# Design review: a helical minibinder for an ArsR family regulator

The starting design is a 69-residue minibinder whose three helices lie against a largely helical surface of its target, a bacterial ArsR family transcriptional regulator. All structures and reported effects on binding come from computation, not experiment.

Target sequence: MKPISYEATTLDAVFSALADPTRRAILARLAHGEATVKELAAPFNVSQPAISKHLKILENTGLIARGQIRQSRPAYLRAEPMKEAMNWLTEFRRFWGVSFDQLDHLLETLNDDGKDTHDHE

Starting design: MSEEDRRRVAELAARIFREISGMSDDEAFEEAERLIRRYAREVESEEFLRMVVIADLILRVFERILYGQ

Backbone model:
Amino acid sequence: MKPISYEATTLDAVFSALADPTRRAILARLAHGEATVKELAAPFNVSQPAISKHLKILENTGLIARGQIRQSRPAYLRAEPMKEAMNWLTEFRRFWGVSFDQLDHLLETLNDDGKDTHDHE
Amino acid sequence: MSEEDRRRVAELAARIFREISGMSDDEAFEEAERLIRRYAREVESEEFLRMVVIADLILRVFERILYGQ
Repeated sequence: MKPISYEATTLDAVFSALADPTRRAILARLAHGEATVKELAAPFNVSQPAISKHLKILENTGLIARGQIRQSRPAYLRAEPMKEAMNWLTEFRRFWGVSFDQLDHLLETLNDDGKDTHDHE
Repeated sequence: MSEEDRRRVAELAARIFREISGMSDDEAFEEAERLIRRYAREVESEEFLRMVVIADLILRVFERILYGQ
């Protein structure tokens, strides 16, 4: 189980890691199986040192890990932690009490505001 | 958090999601950042508005990685 706090700092770190299109592409590739730095560098037209830097960033978020036994140290997706994060994100949406569908409905209701604006119902 | 603040965050978050819903992930990440900052002065906590918005964008990306590709 991930730290349950999921504070802005944790979400910001994951968000920043995912904001880079190369890192998103790396994660998508690893969803189909492990890969070495060399195997990742060629299709993304990125140097091996740059791939290693991306992998370090992703590893720090807990989304991937590196093999320790083989010298090539292939990267692999940690699917279970990712699924746990998705569950938490779904519960976070529920925690503050409104689904996104209900947000759209709420917006339609709020746009019908011929009422006294300083009095909230 | 007060109910008024929650309603304001909910309204702005829904507006942001509509604006980015058709964008590529690259565009969505950049535009979400801009819109969060733009609307920050309409809420008491930019941090909470940001958390609501980025949590859903992260979820969208994880779903695509694991299931949608």

Helix 3 of the binder makes most of the contact, laying Met51, Ile54, Ile58, Leu59 and Phe62 along a nonpolar surface that includes target Leu11, Phe15, Leu18, Met86, Leu89 and Phe92. Helix 2 sits by target Phe15 and Arg24, while helix 1 reaches the stretch from target Trp96 to Leu107. Each round modifies the incumbent, the best design so far.

## Round 1: Ala14→Lys/Leu57→Trp

Binder Ala14, in helix 1, touches target Leu103 and Leu107, and Leu57, in helix 3, rests on target Phe15. Predicted binding is diminished by the pair, so the incumbent stays.

Trp57 adds contact with target Leu18, but Lys14 finds no steady partner, and binder Glu11 and Arg18 lose target Leu107 and Asp104. A long, charged side chain may push helix 1 off the leucines, although neither swap is tested alone.

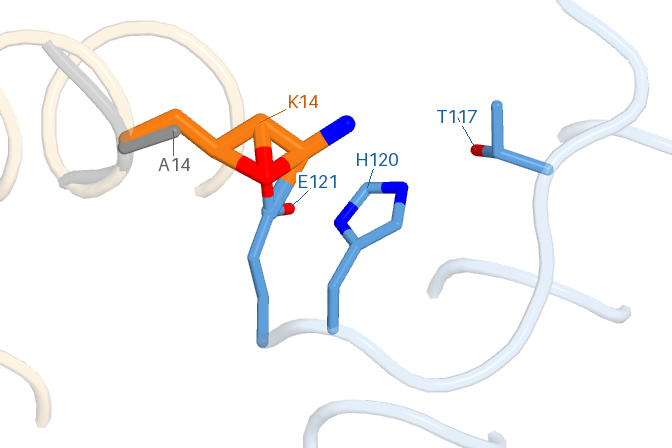
Ala14→Lys with the old binder laid onto the new pose, showing the old side chain in gray, the new in orange, and target Thr117, His120 and Glu121 in blue. These views use one predicted model apiece and draw its polar contacts as dashes; a bond that most other predictions lack is treated as absent in the text.

## Round 2: Asp26→Glu/Ile54→Gly

Binder Asp26, in helix 2, touches target Pro21 and forms a salt bridge with Arg24. Ile54, in helix 3, lies against target Leu11, Asp12 and Phe15. The takeaway is that predicted binding deteriorates sharply.

The variant cannot be placed reliably on the target. Glutamate keeps the charge, whereas glycine removes a nonpolar side chain and tends to destabilize helices, making it the likelier cause.

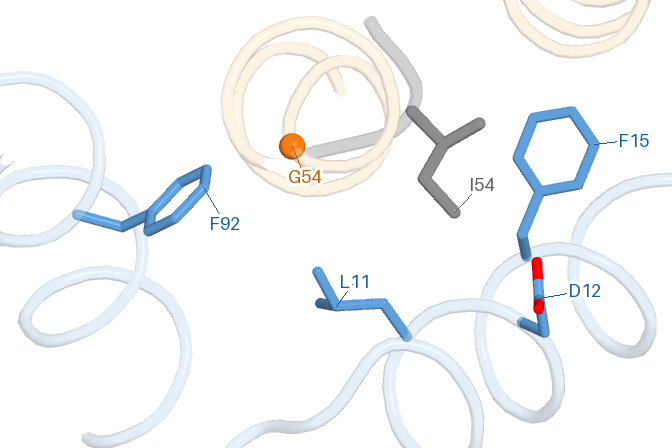
Ile54→Gly laid onto the earlier pose, beside target Leu11, Asp12, Phe15 and Phe92.

## Round 3: Arg6→Phe

Binder Arg6, in helix 1, leans on target Trp96 and hydrogen-bonds to its backbone. Modeling suggests that the binder loses much of its affinity with this swap.

No dependable pose emerges. Phenylalanine cannot make that hydrogen bond, which may matter in this particular design, but there are no new contacts to check the idea against.

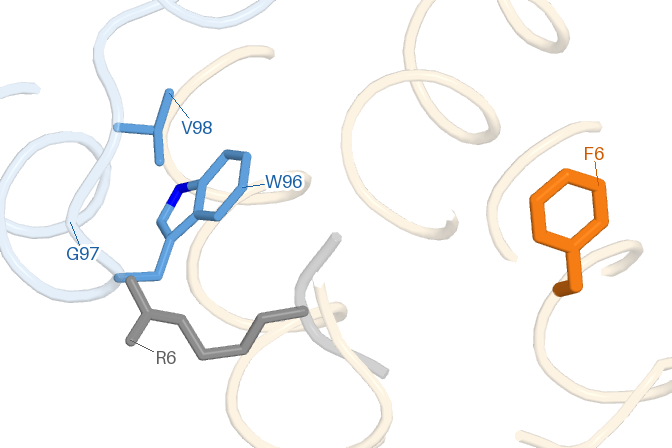
Arg6→Phe laid onto the earlier pose, near target Trp96, Gly97 and Val98.

## Round 4: Phe17→Tyr

Binder Phe17, also in helix 1, meets target Phe100. Following the swap, predicted binding is greatly reduced.

Again the placement is uncertain. The added hydroxyl could be hard to accommodate in nonpolar surroundings, either at the interface or within the binder.

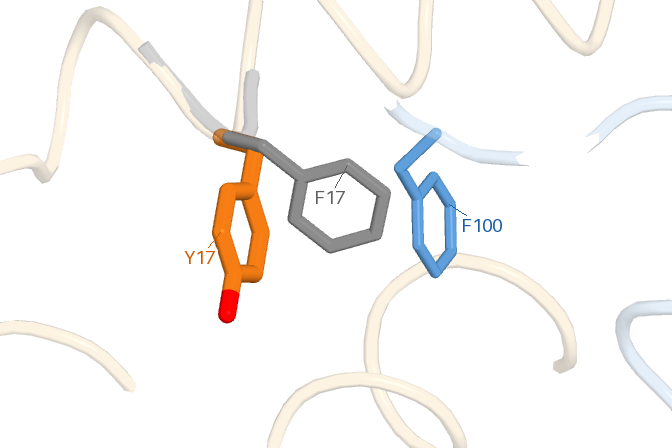
Phe17→Tyr laid onto the earlier pose, next to target Phe100.

## Round 5: Asp26→Ile/Ile65→Tyr

Binder Asp26 pairs with target Arg24, and Ile65, late in helix 3, sits against target Leu27 and Met82. The predicted effect is strongly unfavorable.

The model settles on no convincing complex. Isoleucine cannot form the salt bridge and tyrosine may crowd its site, so either swap could be responsible.

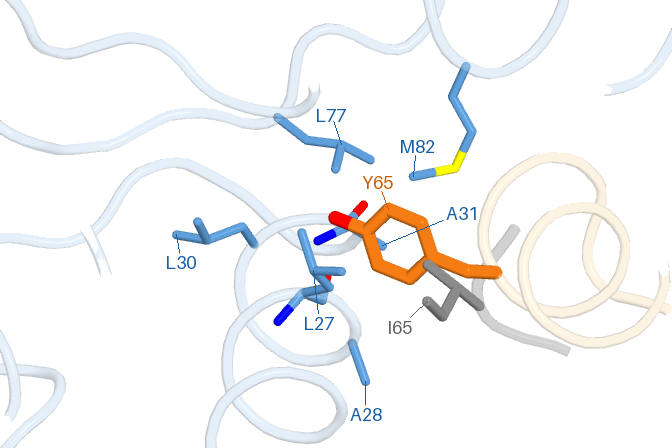
Ile65→Tyr laid onto the earlier pose, among target Leu27, Ala28, Leu30, Ala31, Leu77 and Met82.

## Round 6: Ala32→Val

Binder Ala32, in helix 2, has no consistent contact with the target. The computed call on this swap is favorable, and the variant becomes the incumbent.

Val32 reaches target Phe15, probably adding nonpolar cover to a ring already flanked by binder Phe29 and Ile54. The gain comes even though binder Phe17 loses target Phe100 and Ile54 loses Asp12.

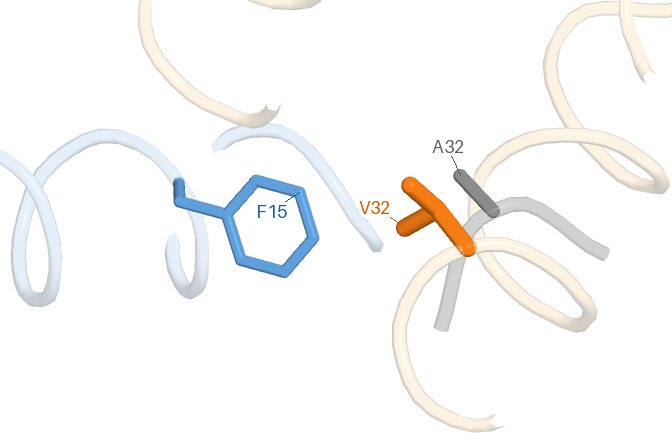
Ala32→Val beside target Phe15.

## Round 7: Phe29→Leu

Binder Phe29, in helix 2, spans target Phe15, Leu18, Ala19 and Arg24. Binding is predicted to be much diminished by the swap.

Leu29 keeps target Phe15 and Arg24 but misses Leu18 and Ala19, while binder Val61 and Tyr67 lose target Arg24 and Met86. Leucine appears too small to cover this patch as a flat ring does.

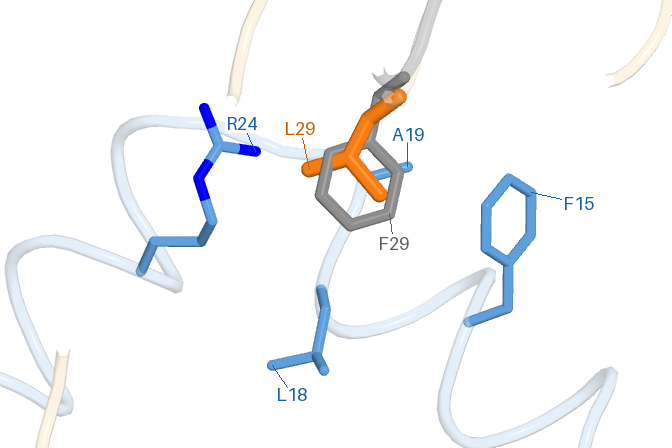
Phe29→Leu with target Phe15, Leu18, Ala19 and Arg24.

## Round 8: Glu33→Arg/Glu63→Lys

Binder Glu33, in helix 2, touches target Phe15, and Glu63, in helix 3, touches target Met86. Predicted binding improves, and both swaps join Val32 in the incumbent.

The new side chains keep the same partners, and binder Ile54 regains target Asp12. The contacts do not readily explain the gain, especially as Lys63 lies near the like-charged target Arg93. A less negative binder may suit the target's acidic residues, but neither swap can be credited individually.

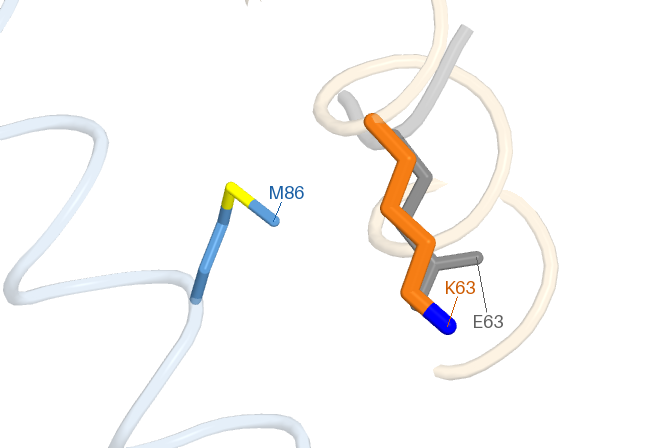
Glu63→Lys next to target Met86.

## Round 9: Phe29→Tyr/Leu59→Met

Binder Phe29 covers the patch from target Phe15 to Arg24, and Leu59, in helix 3, contacts target Met86 and Leu89. Modeling suggests that the binder loses affinity, so the incumbent stands.

Tyr29 hydrogen-bonds to the backbone of target Phe15 but gives up Arg24. Met59 extends to target Thr90, and binder Tyr67 loses target Met86. The added contacts apparently do not repay the losses, though the cost cannot be assigned to either swap.

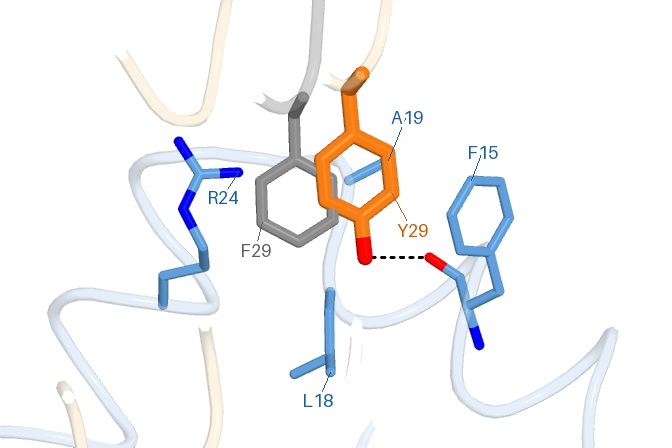
Phe29→Tyr with target Phe15, Leu18, Ala19 and Arg24.

## Round 10: Asp25→Ala/Tyr67→Asn

Binder Asp25, in helix 2, only grazes target Arg24, while Tyr67, at the end of helix 3, rests on target Met86. Following these swaps, predicted binding is greatly reduced.

Ala25 remains marginal, Asn67 has no steady partner, and the pose shifts. Binder Arg33 gains a hydrogen bond to target Ser16 and Phe62 reaches target Ala85, but Asp56 no longer packs against target Arg93. Losing the tyrosine ring may loosen this end, although removing a negative charge near Arg24 could also contribute.

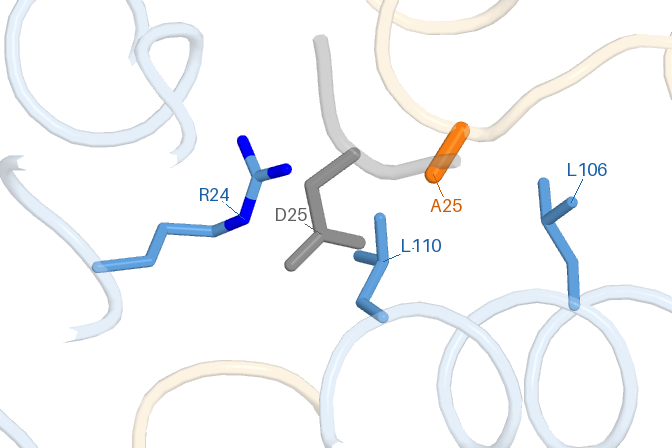
Asp25→Ala with the old binder laid onto the new pose, showing target Arg24, Leu106 and Leu110.

## Round 11: Arg6→Phe

This swap returns on an incumbent in which binder Arg6 touches target Trp96 without the backbone hydrogen bond. The prediction is essentially no effect, and Arg6 stays.

Phe6 also lies against target Trp96, though binder Met1 loses that contact. The contrast with round 3 suggests that background matters: there is now no hydrogen bond to lose, and the retained swaps may hold the pose more firmly.

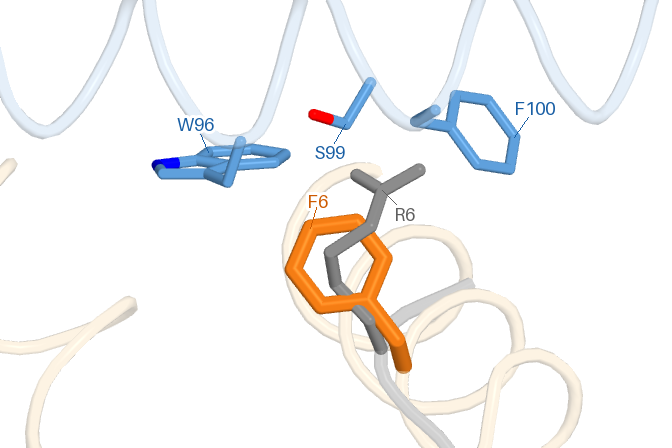
Arg6→Phe with the old binder laid onto the new pose, near target Trp96, Ser99 and Phe100.

## Round 12: Ile54→Gly/Leu66→Val

In binder helix 3, Ile54 contacts target Leu11, Asp12 and Phe15, and Leu66 contacts target Met82. The computed call is strongly unfavorable.

Gly54 just brushes target Phe15, and Val66 meets Met86 instead of Met82. Binder Met1, Ile58 and Phe62 lose target Trp96, Leu11 and Val14, respectively. Glycine probably leaves a cavity, consistent with round 2, though it is again accompanied by another swap.

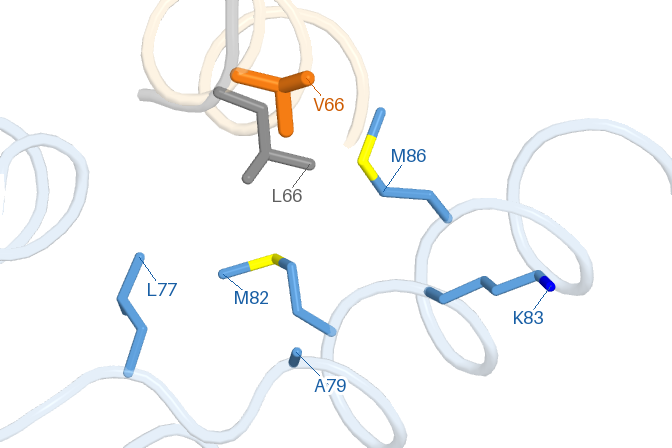
Leu66→Val among target Leu77, Ala79, Met82, Lys83 and Met86.

## Round 13: Phe29→Val

The ring of binder Phe29 still bridges target Phe15, Leu18, Ala19 and Arg24. Predicted binding is sharply diminished by the swap.

Val29 retains only target Phe15 and Ala19. Like leucine, it misses target Leu18, suggesting that nonpolar character is insufficient here without the ring's reach.

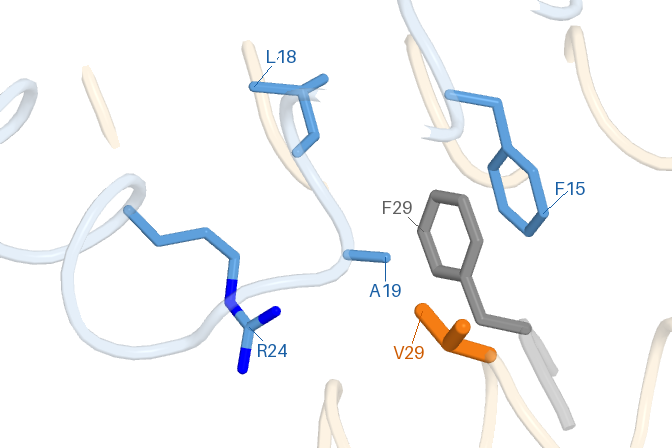
Phe29→Val with target Phe15, Leu18, Ala19 and Arg24.

## Round 14: Arg6→Lys

Binder Arg6 rests against target Trp96. Predicted binding holds steady, and the incumbent is kept.

Lys6 makes the same contact. Since arginine, lysine and phenylalanine fare alike in this background, a side chain large enough to meet the indole ring seems sufficient, whatever its charge.

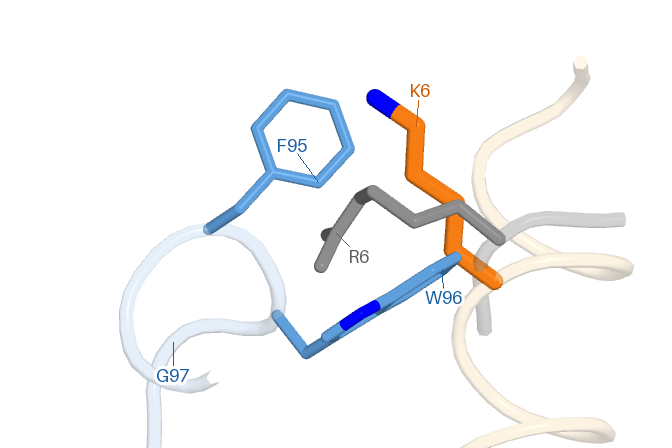
Arg6→Lys near target Phe95, Trp96 and Gly97.

## Round 15: Ile54→Met

Binder Ile54 fills the space by target Leu11, Asp12 and Phe15. Modeling suggests that the binder retains about the same affinity, so isoleucine stays.

Met54 keeps those partners, although binder Arg33 loses target Phe15 and Ile58 loses target Leu11. Set against the glycine variants, this suggests that nonpolar bulk matters more here than exact shape.

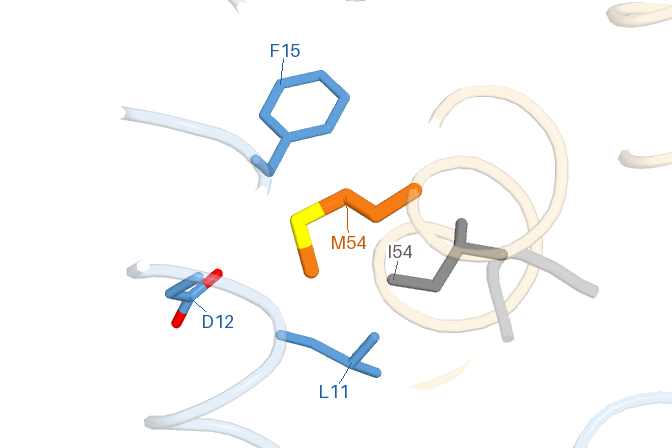
Ile54→Met beside target Leu11, Asp12 and Phe15.

## Round 16: Glu11→Asp

Binder Glu11, in helix 1, has no steady target contact in the incumbent. Following the swap, predicted binding is reduced.

Asp11 has no partner either, but binder Met1 loses target Trp96 and Asp56 loses its packing against target Arg93. Local contacts do not explain this; aspartate's lower helix propensity is one possible cause.

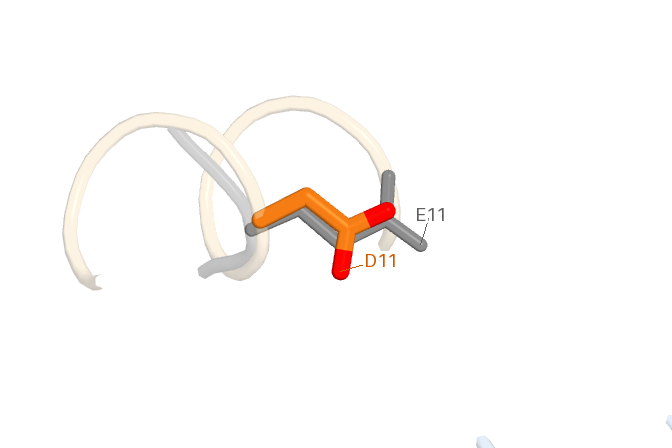
Glu11→Asp with the old binder laid onto the new pose and no target residue close enough to draw.

## The resulting design

The best design is the round 8 incumbent, carrying Ala32→Val/Glu33→Arg/Glu63→Lys. It is predicted to bind far better than the start, and its interface is modeled with confidence.

Final design: MSEEDRRRVAELAARIFREISGMSDDEAFEEVRRLIRRYAREVESEEFLRMVVIADLILRVFKRILYGQ

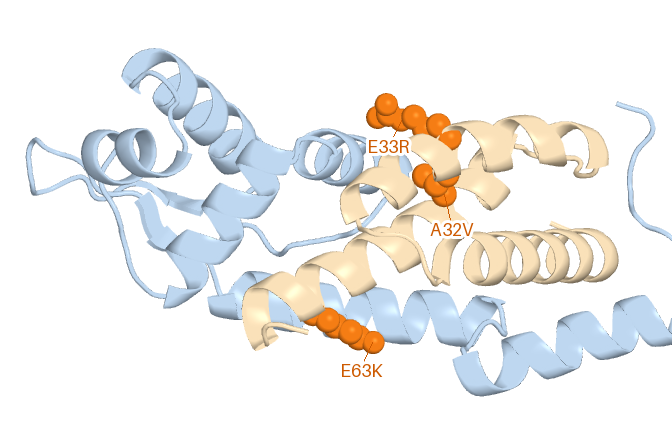
The whole final complex, with the target pale blue, the binder pale orange, and side chains that differ from the start as orange spheres.

## What this target wants

The predictions favor close nonpolar packing around target Phe15 and Leu18. On the binder, that means phenylalanine at 29, valine over alanine at 32, and a substantial side chain such as isoleucine or methionine at 54. Binder Met51, Ile58 and Phe62 also carry the modeled interface but were never varied, while Leu59, Ile65, Leu66 and Tyr67 cover target Leu89, Leu27, Met82 and Met86.

Binder Asp26, Arg50 and Asp56 form modeled salt bridges with target Arg24, Asp12 and Arg93, though none is tested in isolation. Arg33 and Lys63 are favored as a pair. Binder position 6, against target Trp96, accepts arginine, lysine or phenylalanine in the final background.

The predictions argue against smaller aliphatic residues at binder position 29, aspartate at 11, tyrosine at 17 (tried only in the starting design) and probably glycine at 54. An added contact does not guarantee a predicted gain, and a swap's effect can change with the design that carries it.